# Design review: a minibinder against a DUF4783 domain-containing protein

The binder covers a stretch of β-sheet on a DUF4783 domain-containing protein from Marinilabiliaceae. This surface has an aromatic and aliphatic centre, bordered by arginines and by backbone groups available for hydrogen bonding. The 66-residue minibinder meets it with several strands, a loop and a helix.

Target sequence: MIFLLTPWWLLSQGVRQAPLPPQVVEAVRKGDVTRLTPYLNDKIELVLPGESGIFSKEQAHFILKNFFADNKVSSFQVLHYGTRQSATFAIGEYKCINEHYRIYFLVKTGKENRPLIHQIRIEKQE

Starting binder: MELKVGKDGEYIVRVSYNEDDGKYYVSLYYKDNDPDEDSMPIDAFDTEEEAEEFAKEIKEQFEEQQ

Folding the sequences together gives this model.
Amino acid sequence: MIFLLTPWWLLSQGVRQAPLPPQVVEAVRKGDVTRLTPYLNDKIELVLPGESGIFSKEQAHFILKNFFADNKVSSFQVLHYGTRQSATFAIGEYKCINEHYRIYFLVKTGKENRPLIHQIRIEKQE
Amino acid sequence: MELKVGKDGEYIVRVSYNEDDGKYYVSLYYKDNDPDEDSMPIDAFDTEEEAEEFAKEIKEQFEEQQ
Repeated sequence: MIFLLTPWWLLSQGVRQAPLPPQVVEAVRKGDVTRLTPYLNDKIELVLPGESGIFSKEQAHFILKNFFADNKVSSFQVLHYGTRQSATFAIGEYKCINEHYRIYFLVKTGKENRPLIHQIRIEKQE
Repeated sequence: MELKVGKDGEYIVRVSYNEDDGKYYVSLYYKDNDPDEDSMPIDAFDTEEEAEEFAKEIKEQFEEQQ
């Protein structure tokens, strides 16, 4: 049970903690809120142009659905990420035909080692 | 404490103290944003030393991603 403590294994393998779950990145690249929603925490903070607050997963689903519909994605890529313990943040670039956005994600690993998104912030890129 | 991170210092990692809960917060924001309204709190710590250590780790992670 315990002998899995050796840290050399973490250093020598270069274990790549994904900055975001690959399924989240793909969902955003496709503007697919249905595939994104299972990764939302039950209470999630959203900060979008014109709408900010703490929402239920179900409310966040519709808010994000509207964002994807109003801002049809051309490309999305993660530019930066950081992690400590069970928390990961990521900064991505979300490009539409007429607008570019910065999107921030805060992801925390829950009790079942399930990564869940706790915060999404979306800012227009000027 | 504020550390500039990313290409050309585009982002700032900030350590701040919250008197309401007595904790030190580490937050991240784009350099032109208002840090009090448009920042993402990442984590909170009981001591300033822990928060500053995390902020420095974030800076190192950005540097590794160049």

All structures here are computer models, and every effect on binding is predicted from them rather than measured. Each variant is built on, and compared with, the working design, meaning the best one so far.

## D38W

Binder loop residue Asp38 only grazes target Arg121 and Glu123. With tryptophan there, the variant is predicted to bind worse and is set aside. Trp38 lies against target Val47 and Arg121, and binder Pro41 gains a backbone hydrogen bond to target Gln119. These additions may not make up for removing a negative charge near an arginine.

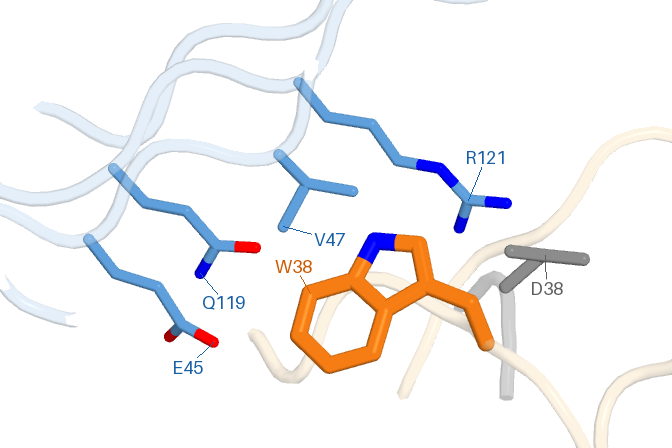
D38W beside target Glu45, Val47, Gln119 and Arg121, with the old side chain gray, the new one orange and target residues blue. The close-ups each come from a single predicted structure, whose polar contacts are dashed; only those that persist from model to model count as bonds in the text.

## E37D/M40G/Q65E

In the binder, Glu37 brushes target Arg121, Met40 on strand 4 rests on target Phe89, Tyr104, Gln119 and Arg121, and helix residue Gln65 lies against target Tyr81 and hydrogen-bonds to its backbone. The variant ranks lower.

Asp37 has no lasting contact, while Glu65 keeps the backbone bond and adds a hydrogen bond to target His80. Gly40 hardly reaches the target, and binder Ile42 leaves target Phe89. Lost methionine packing is a plausible cause, though it is not isolated here.

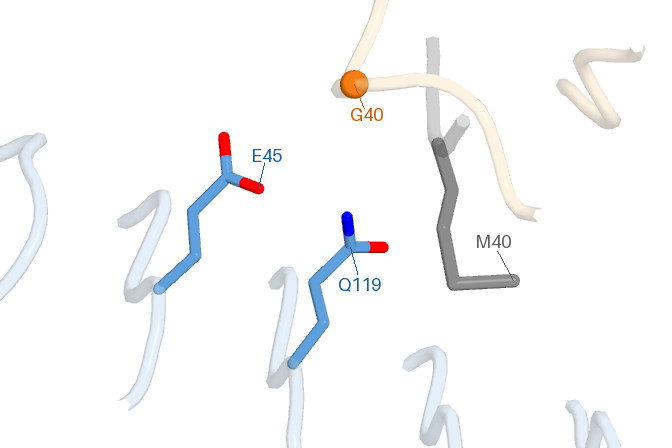
M40G near target Glu45 and Gln119, with the old binder laid onto the new pose.

## E53Q

Glu53, on the binder helix, makes marginal contact with target Arg84. The glutamine variant ranks about the same and is not kept. Gln53 has no steady partner on the target, which suggests that this peripheral charge contributes little.

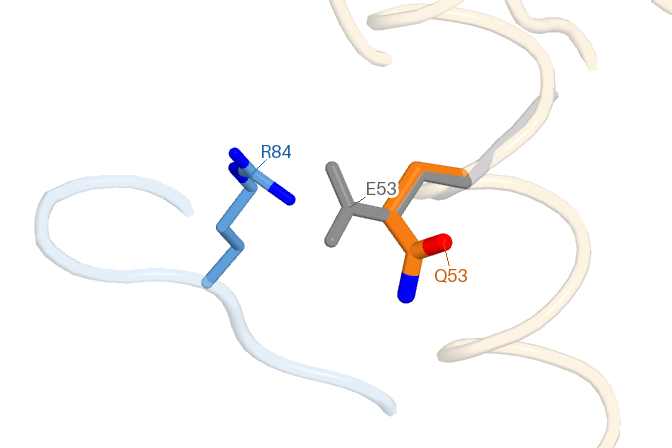
E53Q with target Arg84.

## Y30M

Tyr30, on binder strand 3, leans on target Arg102. Methionine is predicted to impair binding. Met30 only skims target Tyr104, Glu123 and Gln125. Target Arg102 gains polar contacts with binder Glu10 and Tyr11 but loses its packing against Tyr11. A ring at position 30 probably suits the flat guanidinium group better than a flexible chain does.

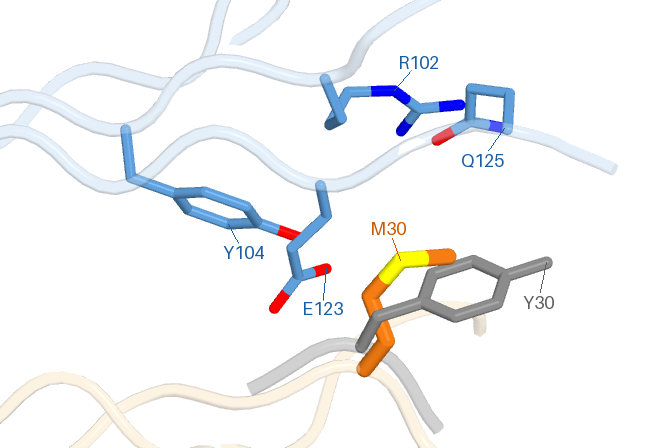
Y30M among target Arg102, Tyr104, Glu123 and Gln125.

## M40F

Binder Met40 sits among target Phe89, Tyr104, Gln119 and Arg121. With phenylalanine in its place, the variant is predicted to bind better and becomes the working design.

Phe40 gives up target Phe89, keeps the other partners and reaches Phe105 and Leu106. Binder Asp38 now forms a salt bridge with target Arg121, though binder Ser39 loses its backbone bond there. Binder Pro41 meets target Gln119 through packing and a backbone hydrogen bond. The rigid ring likely fills this site more fully and helps seat strand 4.

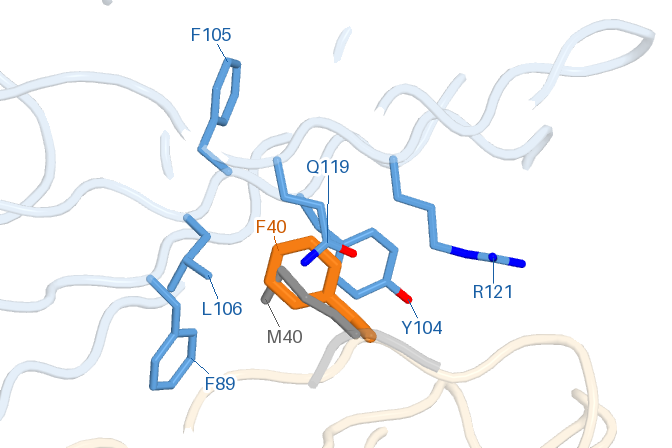
M40F with target Phe89, Tyr104, Phe105, Leu106, Gln119 and Arg121.

## F40G

This substitution removes the binder ring that contacts target Tyr104, Phe105, Leu106, Gln119 and Arg121. The variant is expected to be a far weaker binder. Gly40 offers only a backbone hydrogen bond to Arg121, and binder Leu28 no longer rests on Tyr104. New backbone bonds from binder Leu28 and Tyr30 apparently cannot replace a buried hydrophobic side chain.

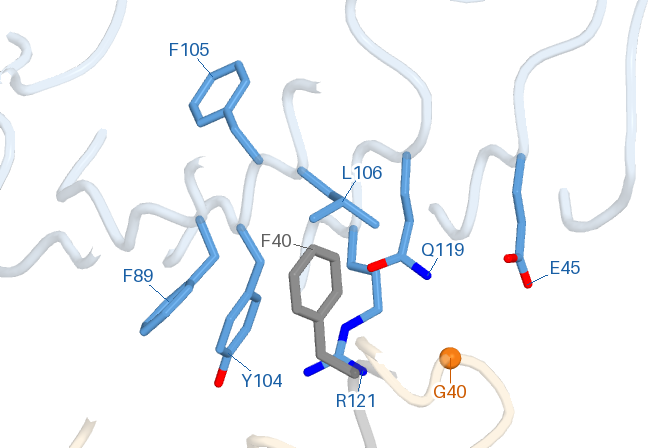
F40G with target Glu45, Phe89, Tyr104, Phe105, Leu106, Gln119 and Arg121.

## N33E/D38P/Q65L

Binder Asn33 hydrogen-bonds to target Glu123, binder Asp38 pairs with target Arg121, and binder Gln65 bonds to the backbone of target Tyr81. The variant comes out far behind in the prediction. It cannot be placed reliably on the target, so its contacts are unknown. Glu33 could repel Glu123, proline removes a charge and constrains the loop, and a leucine side chain cannot hydrogen-bond. Any of these may contribute.

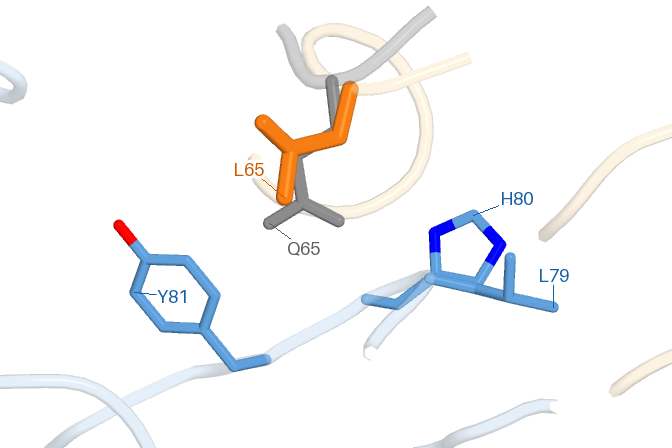
Q65L beside target Leu79, His80 and Tyr81.

## I58L

Ile58, on the binder helix, presses against target Phe89. Its isomer leucine ranks lower. Leu58 still touches Phe89, so the contacts do not explain the difference, although the position of the side-chain branch may affect the fit.

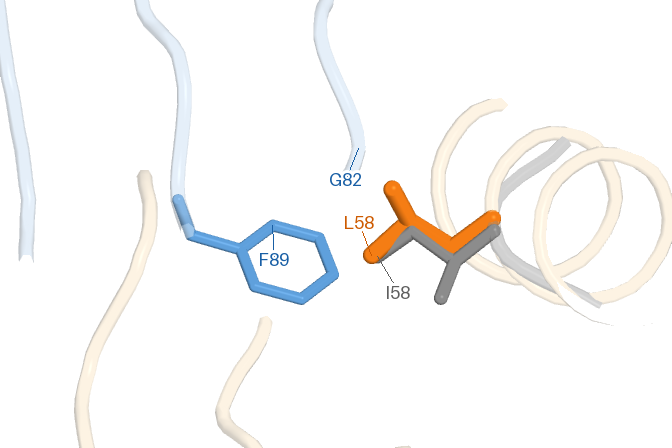
I58L next to target Gly82 and Phe89.

## I42K

Ile42 reaches target Phe89 from binder strand 4. Lysine is predicted to impair binding severely, and no dependable bound arrangement emerges. A likely reason is the cost of bringing a charged group out of water and onto a hydrophobic patch.

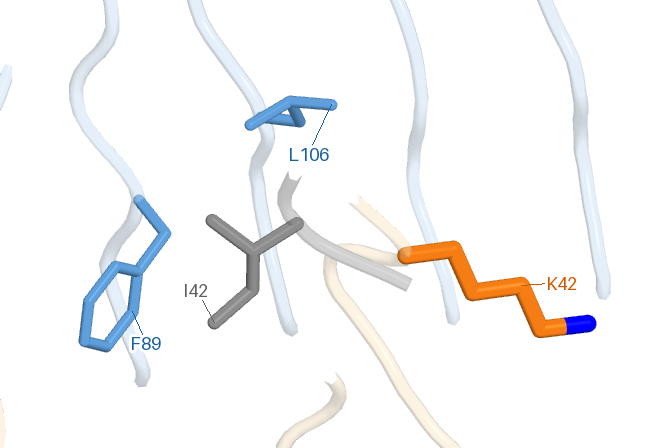
I42K near target Phe89 and Leu106, with the variant laid onto the earlier design's pose.

## D38M/F40Y/E53F

Binder Asp38 bridges to target Arg121, binder Phe40 fills the site beside target Tyr104 and Leu106, and binder Glu53 lightly touches target Arg84. The variant is predicted to bind worse.

Met38 loses the salt bridge, and Phe53 finds no regular partner. Tyr40 lies against target Val47 and Arg121, while binder Tyr11 and Leu28 both stop packing against Tyr104. The displaced ring and the missing charge are both reasonable suspects.

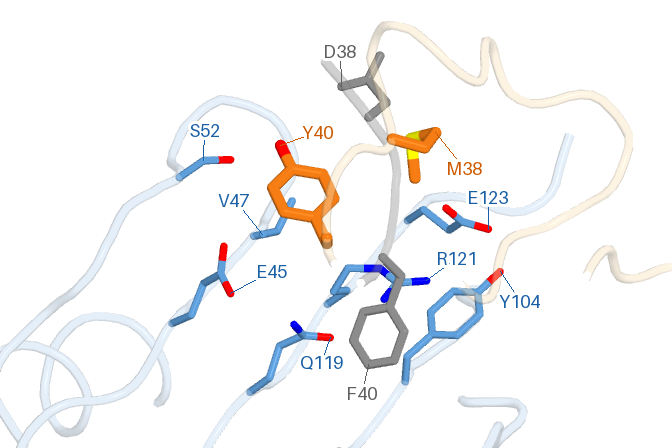
F40Y and D38M with target Glu45, Val47, Ser52, Tyr104, Gln119, Arg121 and Glu123.

## L28V/F40Y/I42V

Leu28, on binder strand 3, spans target Phe89, Ile91 and Tyr104. Binder Phe40 sits by target Leu106, and binder Ile42 touches Phe89. Together, the substitutions give a variant that ranks lower.

Both valines contact only Phe89. Tyr40 again shifts toward target Val47, and binder Pro41 loses its hold on target Gln119. Smaller side chains and the shifted ring may leave the hydrophobic centre less well covered.

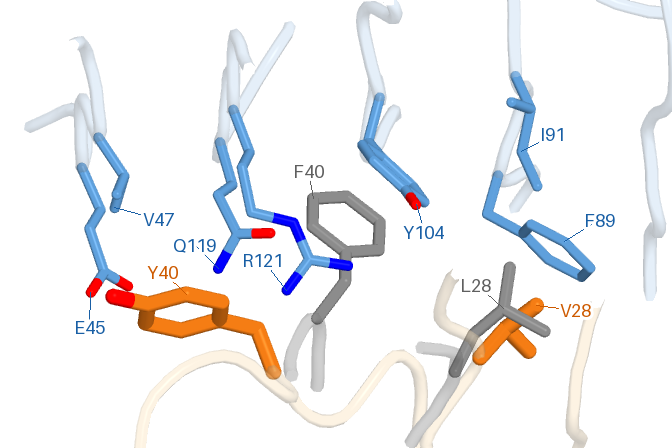
F40Y and L28V with target Glu45, Val47, Phe89, Ile91, Tyr104, Gln119 and Arg121.

## L28V/F45Y/I58T

Binder Leu28 covers target Phe89, Ile91 and Tyr104, Phe45 on binder strand 4 rests on target Arg84, and binder Ile58 meets Phe89. The variant is expected to be a weaker binder.

Val28 retains Phe89 and Tyr104, Tyr45 adds a hydrogen bond to Arg84, and Thr58 stays on Phe89. Reduced bulk and a polar hydroxyl beside that ring may outweigh the new bond, but the effects cannot be separated.

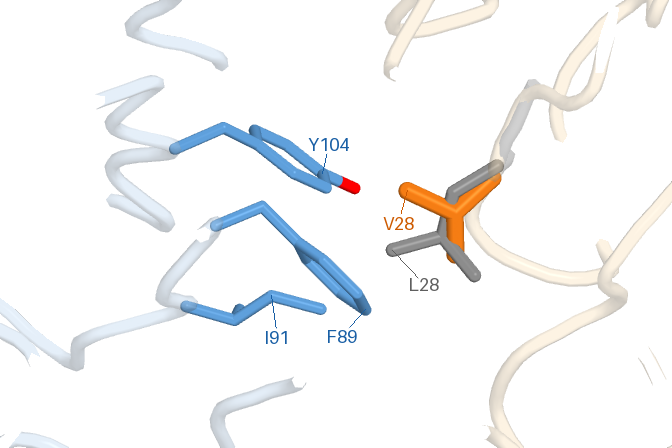
L28V facing target Phe89, Ile91 and Tyr104.

## G9N/E37K/P41K

In the binder's loops, Gly9 has no consistent target contact and Glu37 grazes target Arg121. Binder Pro41 lies against target Gln119 and makes a backbone hydrogen bond to it. The variant comes out ahead in the prediction, and all three substitutions join M40F in the working design.

Asn9 and Lys37 remain peripheral, and Lys41 keeps the backbone bond without the packing. Elsewhere in the binder, Ser39 regains its bond to Arg121, Phe40 reaches target Phe89, and Phe62 reaches target Ile91. Replacing proline might let strand 4 settle more comfortably, but no single substitution can be credited.

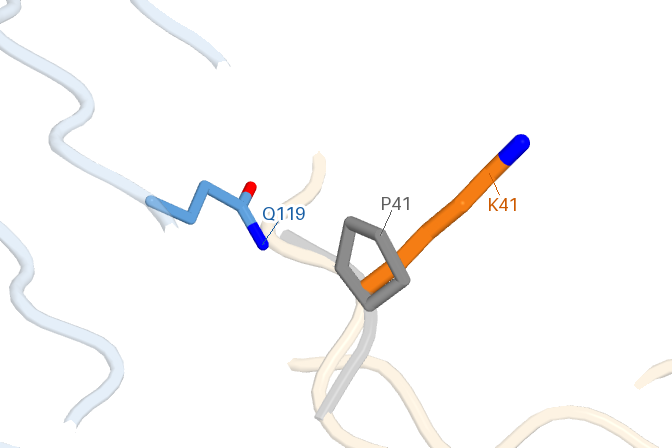
P41K beside target Gln119.

## I42F

Binder Ile42 sits against target Phe89. With phenylalanine, the variant ranks far lower. Phe42 still contacts Phe89, but binder Leu28 no longer does, suggesting that the larger ring disturbs its neighbours. Taken with I42K, this points to a position sensitive to both size and polarity.

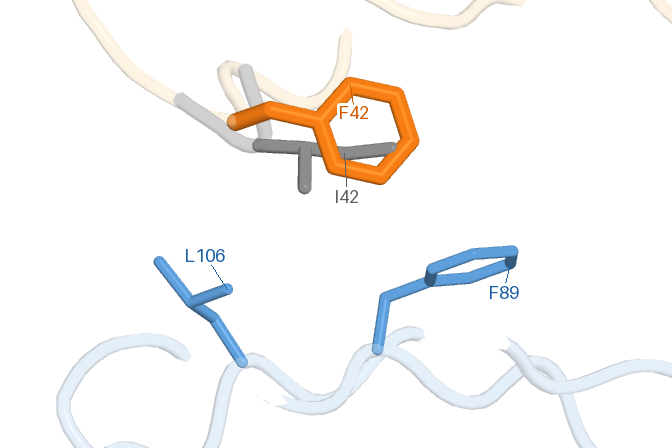
I42F with target Phe89 and Leu106.

## N33Q/F45L/F62L

Binder Asn33 bonds to target Glu123, and binder Phe45 lies on target Arg84. Phe62, on the binder helix, covers target His80, Tyr81, Phe89 and Ile91. The combination is predicted to impair binding.

Gln33 preserves the hydrogen bond, but Leu45 scarcely reaches Arg84 and Leu62 retains only Phe89. Lost aromatic surface at either position is the likeliest explanation.

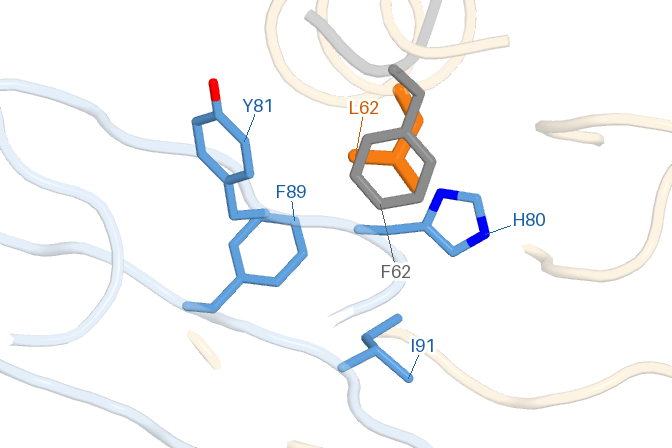
F62L among target His80, Tyr81, Phe89 and Ile91.

## Y30F

Binder Tyr30 rests against target Arg102, and this substitution removes only its hydroxyl. The variant comes out about level in the prediction, so tyrosine stays. Phe30 makes the same contact. Alongside Y30M, this suggests that the ring matters and the hydroxyl is dispensable.

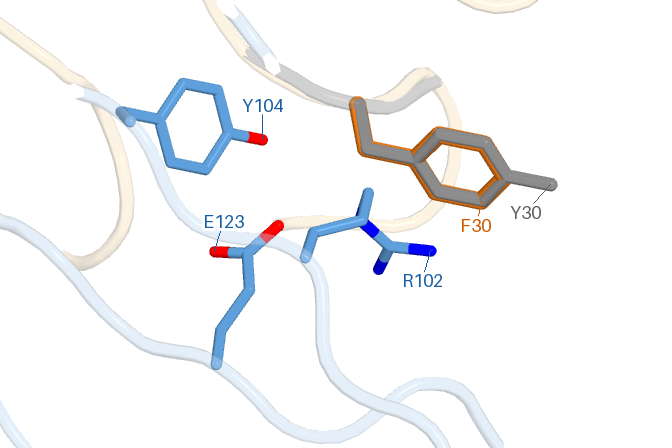
Y30F near target Arg102, Tyr104 and Glu123.

## F40Y/F45V/Q61K

Binder Phe40 occupies the site around target Tyr104 and Leu106, binder Phe45 contacts target Arg84, and Gln61 on the binder helix hydrogen-bonds to the backbone of target Thr83. The variant is predicted to bind far worse.

This time Tyr40 stays in the site and bonds to the backbone of target Phe105 and Leu106, though it loses target Arg121. Val45 only skims Arg84, and Lys61 trades the Thr83 bond for contact with target Tyr81. These losses may outweigh the new bonds, with each substitution's share unknown.

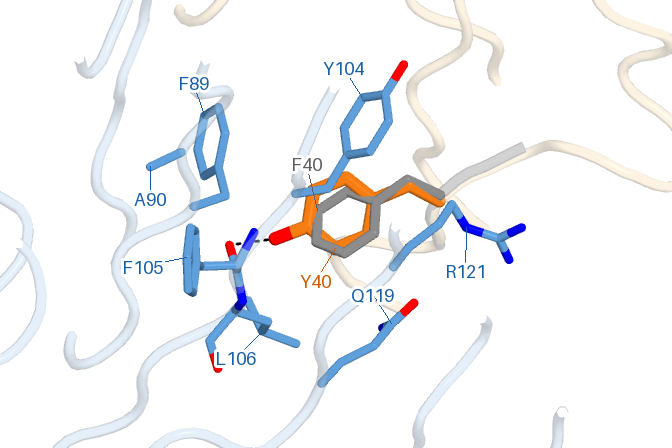
F40Y with target Phe89, Ala90, Tyr104, Phe105, Leu106, Gln119 and Arg121.

## Q65I

Binder Gln65 both lies against target Tyr81 and hydrogen-bonds to its backbone. The isoleucine variant is expected to be a much weaker binder. Ile65 keeps the packing but cannot make the bond, which implies that a polar link to the target strand helps anchor this end of the helix.

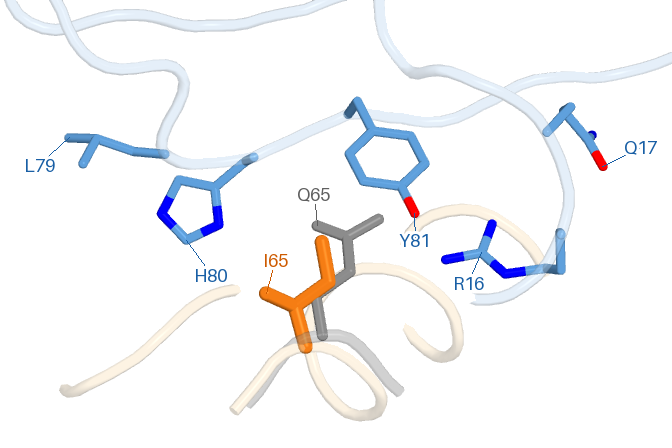
Q65I with target Arg16, Gln17, Leu79, His80 and Tyr81.

## L28I

Binder Leu28 contacts target Phe89, Ile91 and Tyr104. Isoleucine is predicted to improve binding and enters the working design.

Ile28 keeps Phe89 and Tyr104 but not Ile91. The binder also loses the Ser39 bond to target Arg121, the Phe40 contact with Phe89, and the Glu57 salt bridge to target Arg84, so the contacts do not account for the gain. Isoleucine may combine the strand preference of a β-branched residue with bulk that valine lacks.

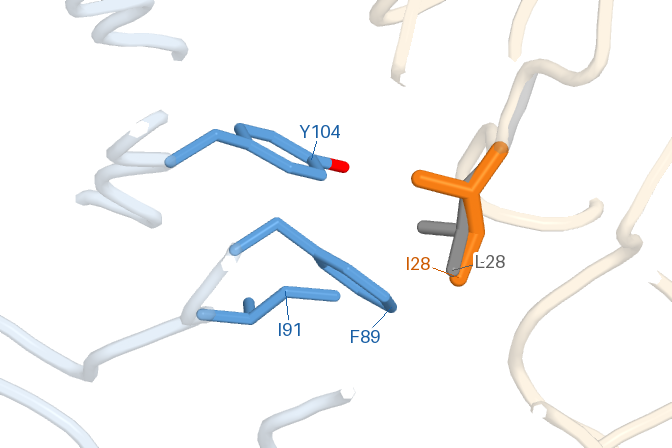
L28I facing target Phe89, Ile91 and Tyr104.

## The final design: G9N/L28I/E37K/M40F/P41K

The best design overall carries these five substitutions. It is predicted to bind far better than the starting binder, and its interface is modelled with confidence.

Final sequence: MELKVGKDNEYIVRVSYNEDDGKYYVSIYYKDNDPDKDSFKIDAFDTEEEAEEFAKEIKEQFEEQQ

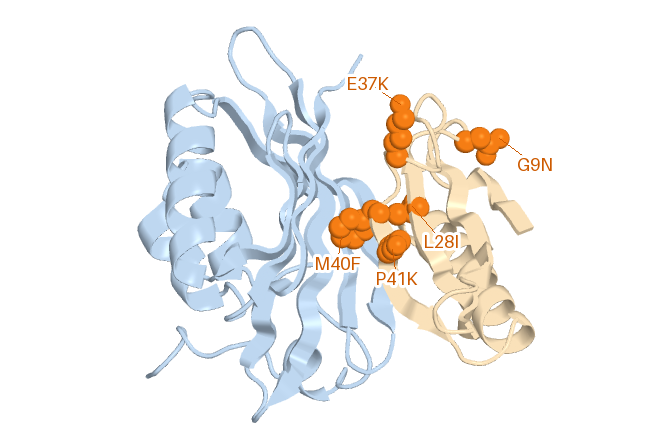
The whole final complex, with the target pale blue, the binder pale orange and the side chains that differ from the start as orange spheres.

## What this target wants from a binder

The predictions favor closely fitted hydrophobic side chains over the centre of the sheet. Phenylalanine at binder position 40 suits the site formed by target Tyr104, Phe105, Leu106, Gln119 and Arg121. Around target Phe89, isoleucine is preferred at binder positions 28, 42 and 58, and even leucine ranks lower at 28 and 58.

Around that centre, they favor aromatic rings. Tyrosine or phenylalanine serves at binder position 30, against target Arg102. Binder Phe45 on target Arg84 and binder Phe62 on target His80 and Phe89 also appear worth keeping, although the evidence comes only from combined substitutions.

Among polar contacts, the bond from binder Gln65 to the backbone of target Tyr81 has the clearest support. The final model also links binder Gln61 to the target Thr83 backbone, binder Asn33 to target Glu123, and the binder Lys41 backbone to target Gln119. Binder Asp38 and Asp43 form salt bridges with target Arg121 and Arg84, respectively.

The predictions argue against glycine at binder position 40, lysine or phenylalanine at 42, tryptophan at 38, methionine at 30, and a purely hydrophobic side chain at 65. Tyrosine at 40 is doubtful, since every variant carrying it ranks lower, though it never appears alone. Extra contacts are a poor guide by themselves: the predictions favor a well-shaped hydrophobic centre with the hydrogen bonds to the target backbone kept intact.